Interviewer: The target is acyl carrier protein from Bacteroidota: MKNQEIIEKINGFLVEEFEVDADKITPEANLKETLGLDSLDYVDLVVVIESNFGFKVKGEDFVGIVNFQDFYNYILSKVGEKQEVK

The starting design is a nanobody: DVQLVESGGGLVQPGGSLRLSCAASGFTFSPRALGWFRQAPGKEREFIGAIFTRTGKVYYAVSEKGRFTISRDNSKNTLYLQMNSLRPEDTAVYYCAAIFGYELGGRIILEYYWGQGTLVTVSS

Predicted complex (target, then binder):
């Protein structure tokens, strides 16, 4: 799966699940503020990620995720690890 | 103490149906989501789907082919997995999980509580 396809999939489920306007999802936009996430919504985000990509997200994984570019990079890294034969 | 107890596993023929139950108890607070996972021999645990307890919305893994249905009985605090058209590749230990999330000192904490699992064997 190419990086562009993964990013499109991410934006798609973010728009659908969090009812955010797609034009507000930009690489530099703040993830939490743009999606309106509270502490419980992180469970929802984790479930949606696992549903779409099949990897488990840990709470500490969010420490370095501030904007959408950070979020894409995190998911791209995790999907890359899952696709490697190791 | 949080307890999740799966039941309903067993031997079933290909094409058959089976309904798994998960009795959940001991929660001081309701979990955000209740989910089903499975682990086949030699494989990693695989997400099947989850139901959000506040909204009742259900998510299924994109690999799921529409043969499985997740439901919840709020009056009994019981989670169900209805499995239809079972195939030998569905053979696995099936786990339910309670998923909690909260913020502590600015940190995101995700806690999963697992049952011990119930074995489903699909074979002739």
């Amino acid at each position: 799966m190419k990086n562009q396809e993964i990013i499109e999939k991410i934006n798609g489920f973010l728009v659908e699940e969090f009812e955010v306007d797609a034009d507000k999802i930009t690489p530099e936009a703040n993830l939490k503020e743009t999606l309106g996430l509270d502490s419980l919504d992180y469970v929802d985000l984790v479930v949606v990620i696992e549903s779409n990509f099949g990897f488990k997200v840990k709470g500490e994984d969010f420490v370095g995720i501030v904007n959408f570019q950070d979020f894409y990079n995190y998911i791209l890294s995790k999907v890359g690890e899952k696709q490697e034969v190791k | 103490d949080v307890q999740l107890v799966e039941s309903g596993g067993g031997l079933v023929q290909p094409g058959g149906s089976l309904r798994l139950s998960c009795a959940a108890s001991g929660f001081t607070f309701s979990p955000r989501a209740l989910g089903w996972f499975r682990q086949a021999p030699g494989k990693e645990r695989e997400f099947i789907g989850a139901i959000f307890t506040r909204t009742g919305k259900v998510y299924y893994a994109v690999s799921e082919k529409g043969r499985f249905t997740i439901s919840r009985d709020n009056s009994k605090n019981t989670l169900y997995l209805q499995m239809n058209s079972l195939r030998p590749e569905d053979t696995a230990v099936y786990y339910c999980a309670a998923i909690f999330g909260y913020e502590l000192g600015g940190r995101i904490i995700l806690e999963y509580y697992w049952g011990q699992g119930t074995l489903v064997t699909v074979s002739s």

How does it sit?

Designer: Numbering each chain sequentially, its CDR1 Arg32 forms salt bridges with target Asp41 and Asp44, while CDR2 meets target Glu17, Asp44 and Val47. CDR3 covers target Tyr42, Val43 and Val46, and the framework rests against target Glu50 and Ser51. All structures and binding effects here are model predictions, and experiments might disagree.

Interviewer: The first candidate carries F52N. Is that favourable or unfavourable for binding?

Designer: Favourable, by prediction. In CDR2, Phe52 lies against target Asp44 and Val47, whereas asparagine hydrogen-bonds to Asp44. A small polar group probably suits that carboxylate better than a hydrophobic ring. This becomes the template, the design on which further changes are made.

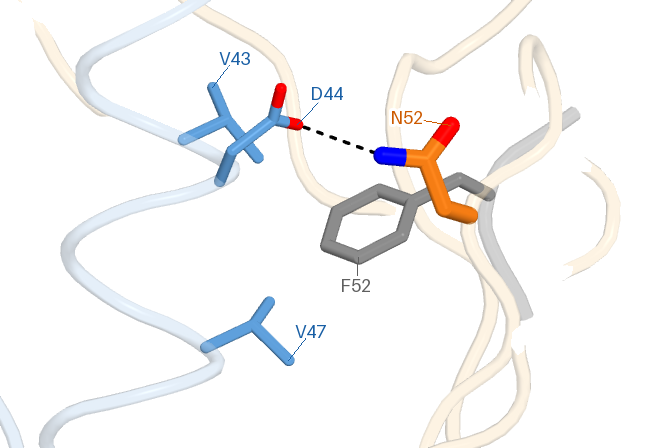
F52N beside target Val43, Asp44 and Val47, with the old side chain gray, the new one orange and target residues blue. Only one of the repeated predictions is pictured each time, with dashes for its possible hydrogen bonds; the discussion ignores those that don't recur across predictions.

Interviewer: Does E103D with R107E leave binding unchanged?

Designer: No, predicted binding goes down sharply. In CDR3, the shorter Asp103 loses glutamate's salt bridge to target Lys32. Arg107 only grazes target Val63, and its replacement finds no steady partner. Lost reach or added negative charge could be responsible, and neither change is kept.

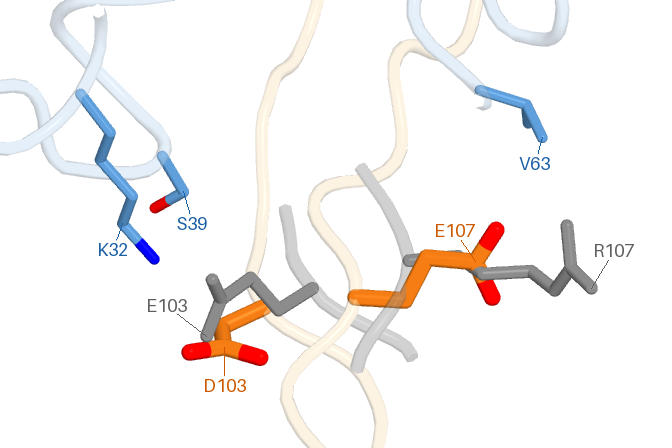
E103D and R107E with target Lys32, Ser39 and Val63.

Interviewer: Gain, loss or no change from A50Y with Y59R?

Designer: A large predicted loss, with no reliable placement on the target. In the template's CDR2, Ala50 just reaches target Val47, while Tyr59 hydrogen-bonds to target Glu17 and covers Val47 and Val48. Crowding at 50 or losing the ring at 59 may explain it.

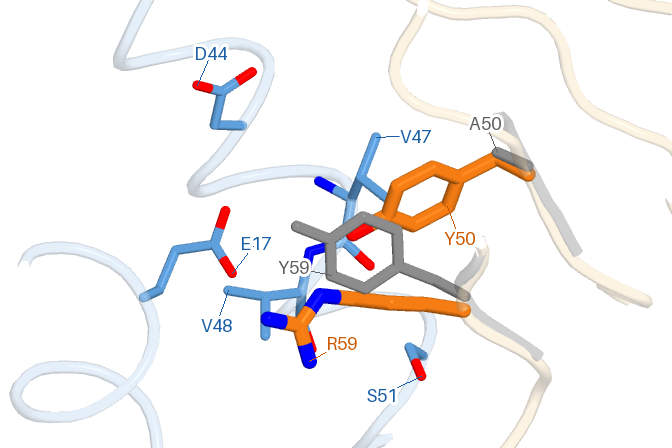
A50Y and Y59R laid onto the template's pose, with target Glu17, Asp44, Val47, Val48 and Ser51.

Interviewer: Does R54N with G101A reduce binding?

Designer: Yes, it reduces modelled binding. Arg54 in CDR2 forms a salt bridge with target Asp44, while asparagine makes no lasting contact. CDR3 position 101 skims target Ser39, Leu40 and Val43 either way. The lost charge pair is a plausible cause, though it is not isolated.

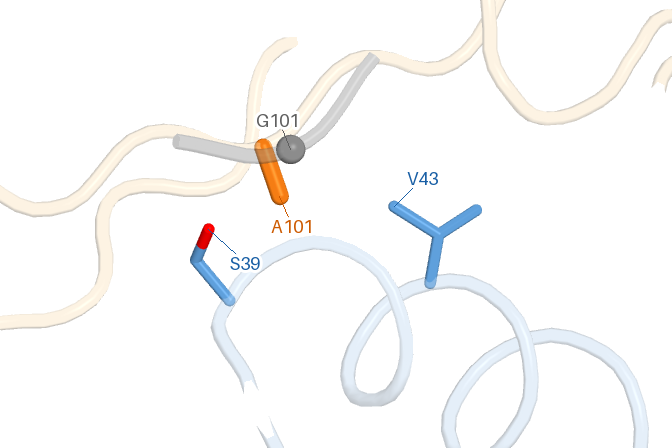
G101A with target Ser39 and Val43.

Interviewer: Is N52K with I108Y favourable or unfavourable?

Designer: Strongly unfavourable in the prediction, which leaves the pose uncertain. The template's Asn52 bonds to target Asp44, and its CDR3 Ile108 rests on target Ser39 and Tyr42. Lysine could in principle pair with aspartate, but either replacement may be too large.

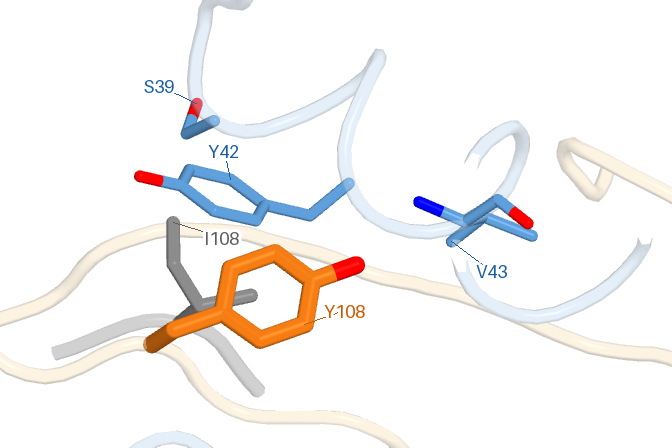
I108Y with target Ser39, Tyr42 and Val43.

Interviewer: Does Y59I with Y102R leave binding unchanged?

Designer: No, computed binding falls steeply, and no dependable pose emerges. Isoleucine cannot reproduce the hydrogen bond from binder Tyr59 to target Glu17. Tyr102 in CDR3 only brushes target Ser39, but its replacement may contribute too.

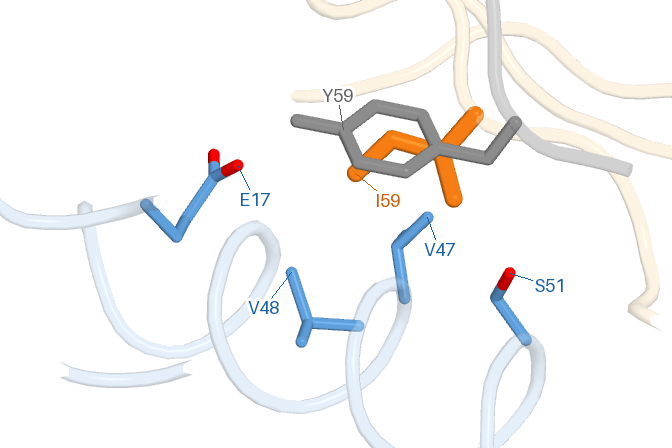
Y59I with target Glu17, Val47, Val48 and Ser51.

Interviewer: Gain, loss or no change from R32N?

Designer: A large predicted loss, without a convincing pose. Binder Arg32 lies along target Leu40 and Val43 and pairs with Asp41 and Asp44. Short, neutral asparagine probably lacks both the reach and the charge for that job.

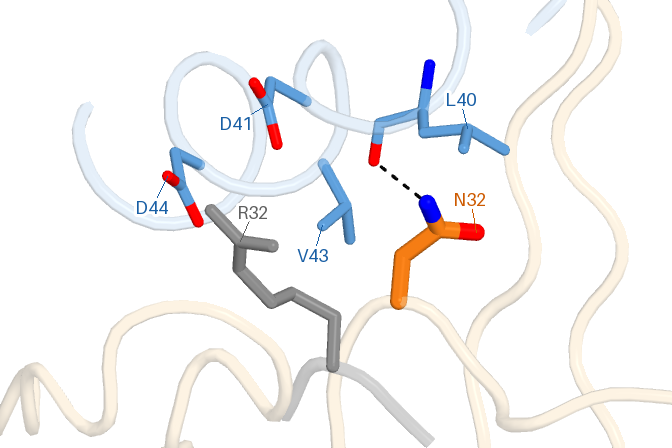
R32N with target Leu40, Asp41, Val43 and Asp44.

Interviewer: Does R32K with R54Y reduce binding?

Designer: Yes, greatly, according to the model, which cannot place this candidate reliably. Both binder arginines pair with target Asp44. Lysine keeps the charge but lacks arginine's broad hydrogen-bonding tip, and tyrosine is neutral, so either could weaken the hold on this acidic patch.

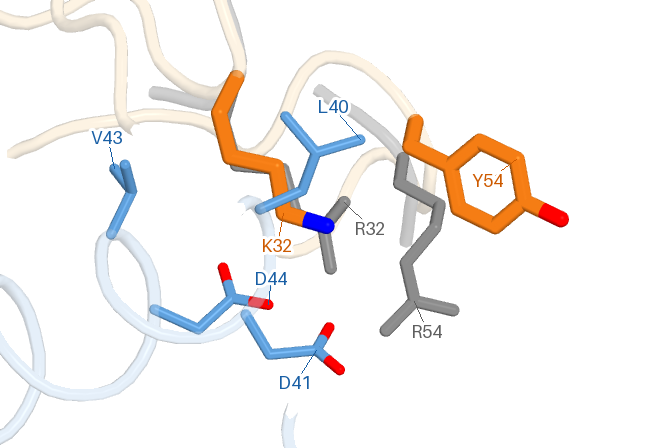
R32K and R54Y with target Leu40, Asp41, Val43 and Asp44.

Interviewer: Is F29Y with Y112T favourable or unfavourable?

Designer: Favourable, as modelled, and both join F52N in the template. CDR1 position 29 has no steady target contact before or after. In CDR3, Thr112 trades tyrosine's hydrogen bond to target Glu50 for one to Lys56. Framework Phe37 now meets that lysine, and Phe47 gains a backbone hydrogen bond with target Gly54. The smaller threonine may let the framework settle closer, though neither change can be credited alone.

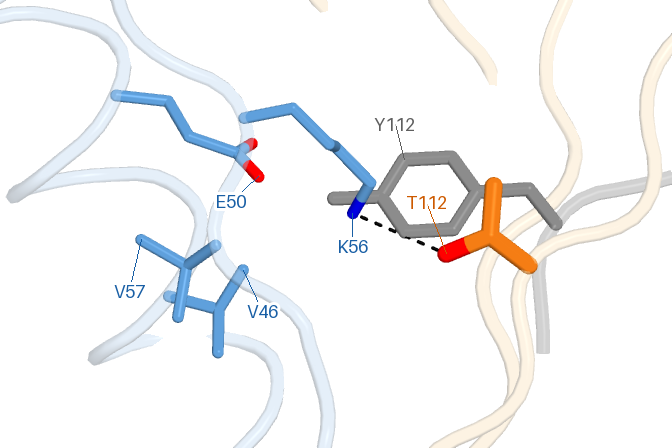
Y112T with target Val46, Glu50, Lys56 and Val57.

Interviewer: Does F100V leave binding unchanged?

Designer: No, predicted binding drops sharply and the pose becomes uncertain. Phe100 in CDR3 hardly reaches target Val43, so the contacts don't explain this. Its ring might support the loop's shape.

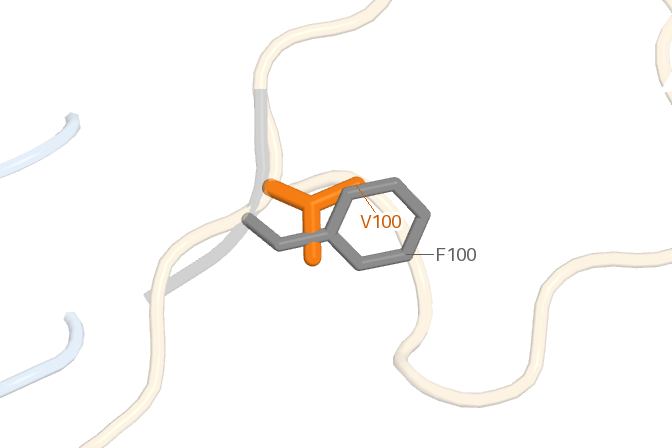
F100V, with no target residue close enough to be drawn.

Interviewer: Gain, loss or no change from Y102K with I108V?

Designer: A large computed loss, with no trustworthy pose. Valine trims the side chain that binder Ile108 sets against target Ser39 and Tyr42, while lysine replaces a ring at the edge of Ser39. Either packing or loop shape could suffer.

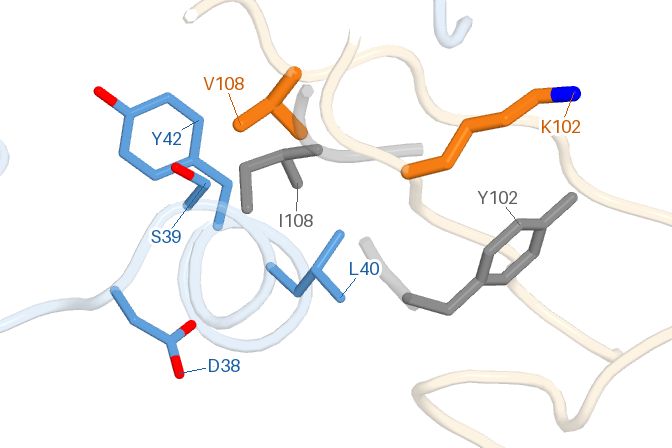
Y102K and I108V with target Asp38, Ser39, Leu40 and Tyr42.

Interviewer: Does N52Y reduce binding?

Designer: Yes, expected binding is much lower, and the placement is unclear. Tyrosine removes the binder amide that bonds to target Asp44, and its bulk probably fits poorly there.

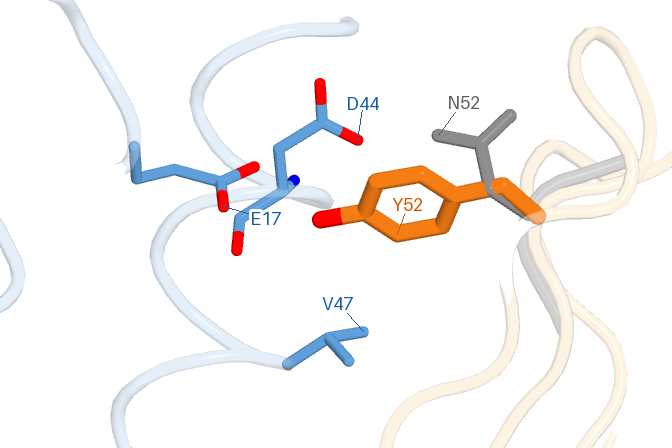
N52Y laid onto the template's pose, with target Glu17, Asp44 and Val47.

Interviewer: Is N52L with E103D favourable or unfavourable?

Designer: Unfavourable, by prediction. Binder Leu52 touches target Asp44 and Val47 but loses the hydrogen bond, and the framework contacts with target Gly54 and Lys56 disappear. In this template Glu103 only grazes target Ser39, as does aspartate. That points toward position 52 without isolating it.

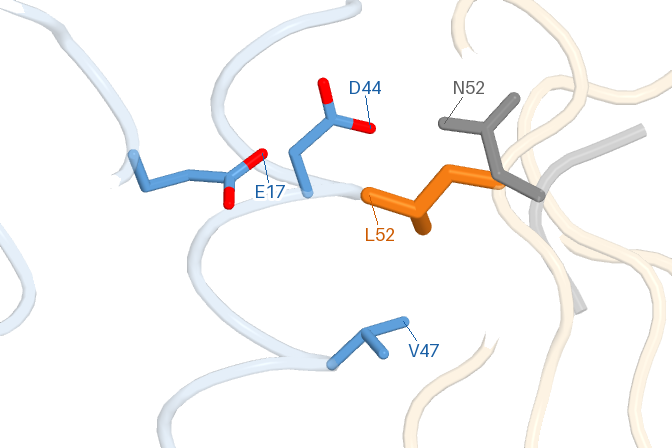
N52L with target Glu17, Asp44 and Val47.

Interviewer: Does A50I with Y59L leave binding unchanged?

Designer: No, modelled binding goes far down, with no settled pose. Isoleucine adds bulk beside target Val47, and leucine lacks the hydroxyl that binder Tyr59 offers target Glu17. Either could be responsible.

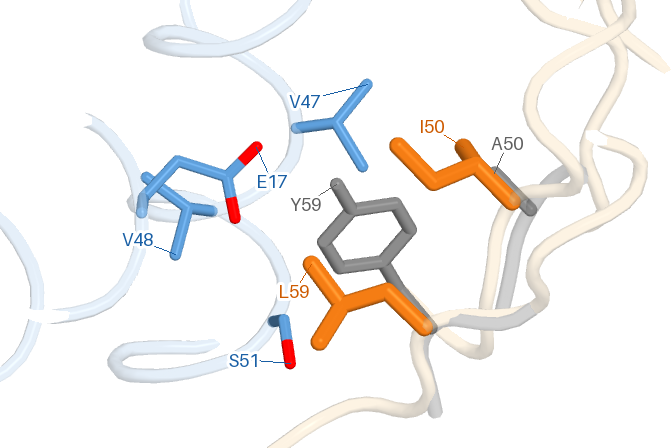
A50I and Y59L laid onto the template's pose, with target Glu17, Val47, Val48 and Ser51.

Interviewer: Gain, loss or no change from I99V?

Designer: A large predicted loss, leaving the placement in doubt. Ile99 in CDR3 sits against target Val43. Valine is just one carbon smaller, which suggests this spot tolerates underfilling poorly.

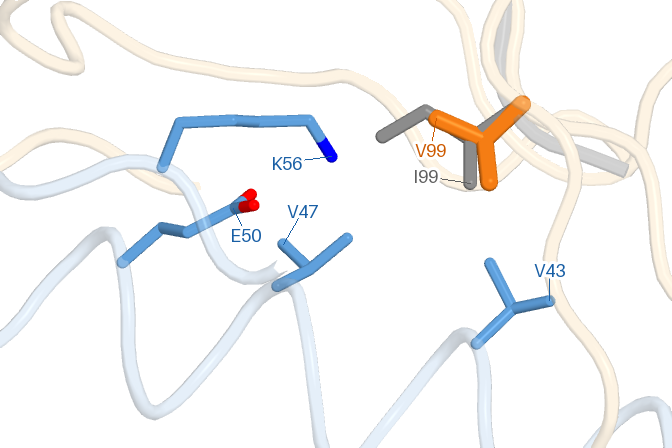
I99V laid onto the template's pose, with target Val43, Val47, Glu50 and Lys56.

Interviewer: Does V58T with I99Y reduce binding?

Designer: No, it increases predicted binding, and both enter the template. Binder Tyr99 keeps the contact with target Val43, extends over Val46 and Val47, and hydrogen-bonds to Glu50. A ring with a polar tip seems well matched to valines bordered by an acid. CDR2 position 58 makes no steady contact either way, though an indirect contribution remains possible.

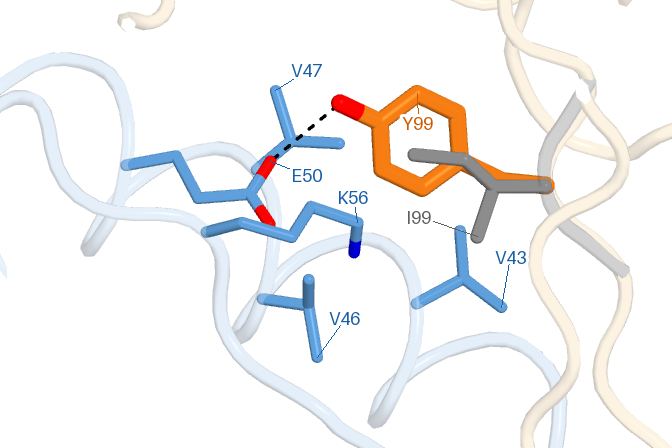
I99Y with target Val43, Val46, Val47, Glu50 and Lys56.

Interviewer: Is R32S favourable or unfavourable?

Designer: Unfavourable, as computed. Serine still meets target Val43 but gives up the Leu40 contact and the Asp44 salt bridge. Binder Arg54 takes over both, which may cushion the loss.

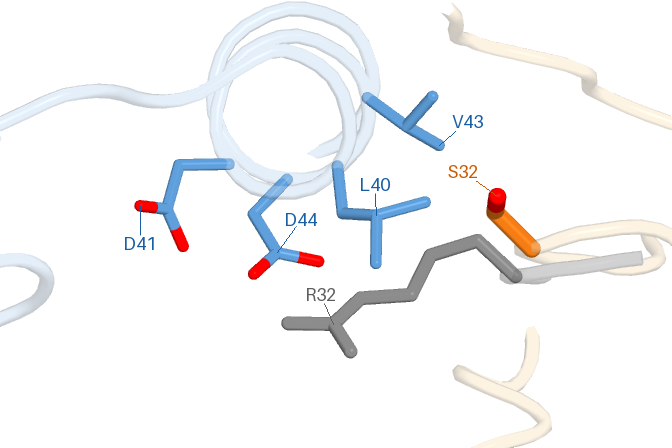
R32S with target Leu40, Asp41, Val43 and Asp44.

Interviewer: Does A50F with K57H leave binding unchanged?

Designer: No, predicted binding falls heavily, with no reliable pose. Phenylalanine may crowd target Val47, and the mostly neutral histidine is a poor substitute for CDR2 Lys57 in its salt bridge with target Glu17. The template stays as it is.

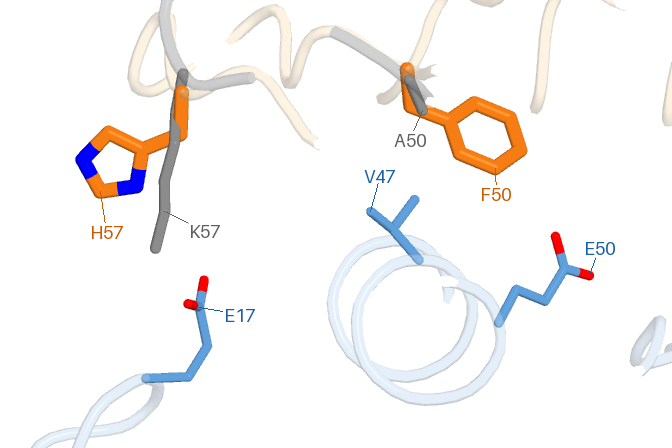
A50F and K57H with target Glu17, Val47 and Glu50.

Interviewer: Which design is best overall?

Designer: The one carrying F29Y, F52N, V58T, I99Y and Y112T. Its predicted binding is far better than the starting design's, and its interface is modelled with confidence. Its sequence is: DVQLVESGGGLVQPGGSLRLSCAASGFTYSPRALGWFRQAPGKEREFIGAINTRTGKTYYAVSEKGRFTISRDNSKNTLYLQMNSLRPEDTAVYYCAAYFGYELGGRIILETYWGQGTLVTVSS

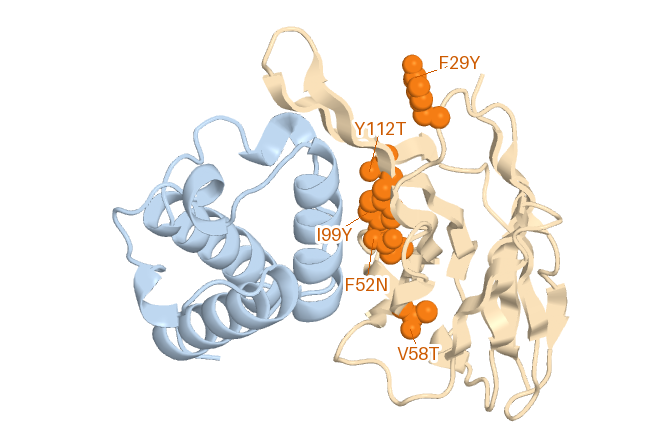
The whole final complex, with the target pale blue, the binder pale orange and side chains that differ from the start as orange spheres.

Interviewer: What does this target want from a binder?

Designer: The predictions favour covering its hydrophobic helical surface while pairing with the charges around it. Target Asp44 is best served by a long, positive arginine at binder position 32 and a compact, polar asparagine at 52. Binder Lys57 and Tyr59 engage target Glu17, and binder Tyr99 spans the target's valines to reach Glu50. Hydrophobic Ile108 and Leu110 in CDR3 cover target Tyr42, while a small, polar Thr112 joins framework Phe37 and Trp114 around target Lys56. Framework Phe47 and Val62 add backbone hydrogen bonds.

In the binder, the predictions argue against short neutral residues at 32, bulky ones at 52, and valine at 99 or 100. Enlarging Ala50 or replacing Tyr59 or Ile108 also looks risky, although that evidence comes only from paired changes.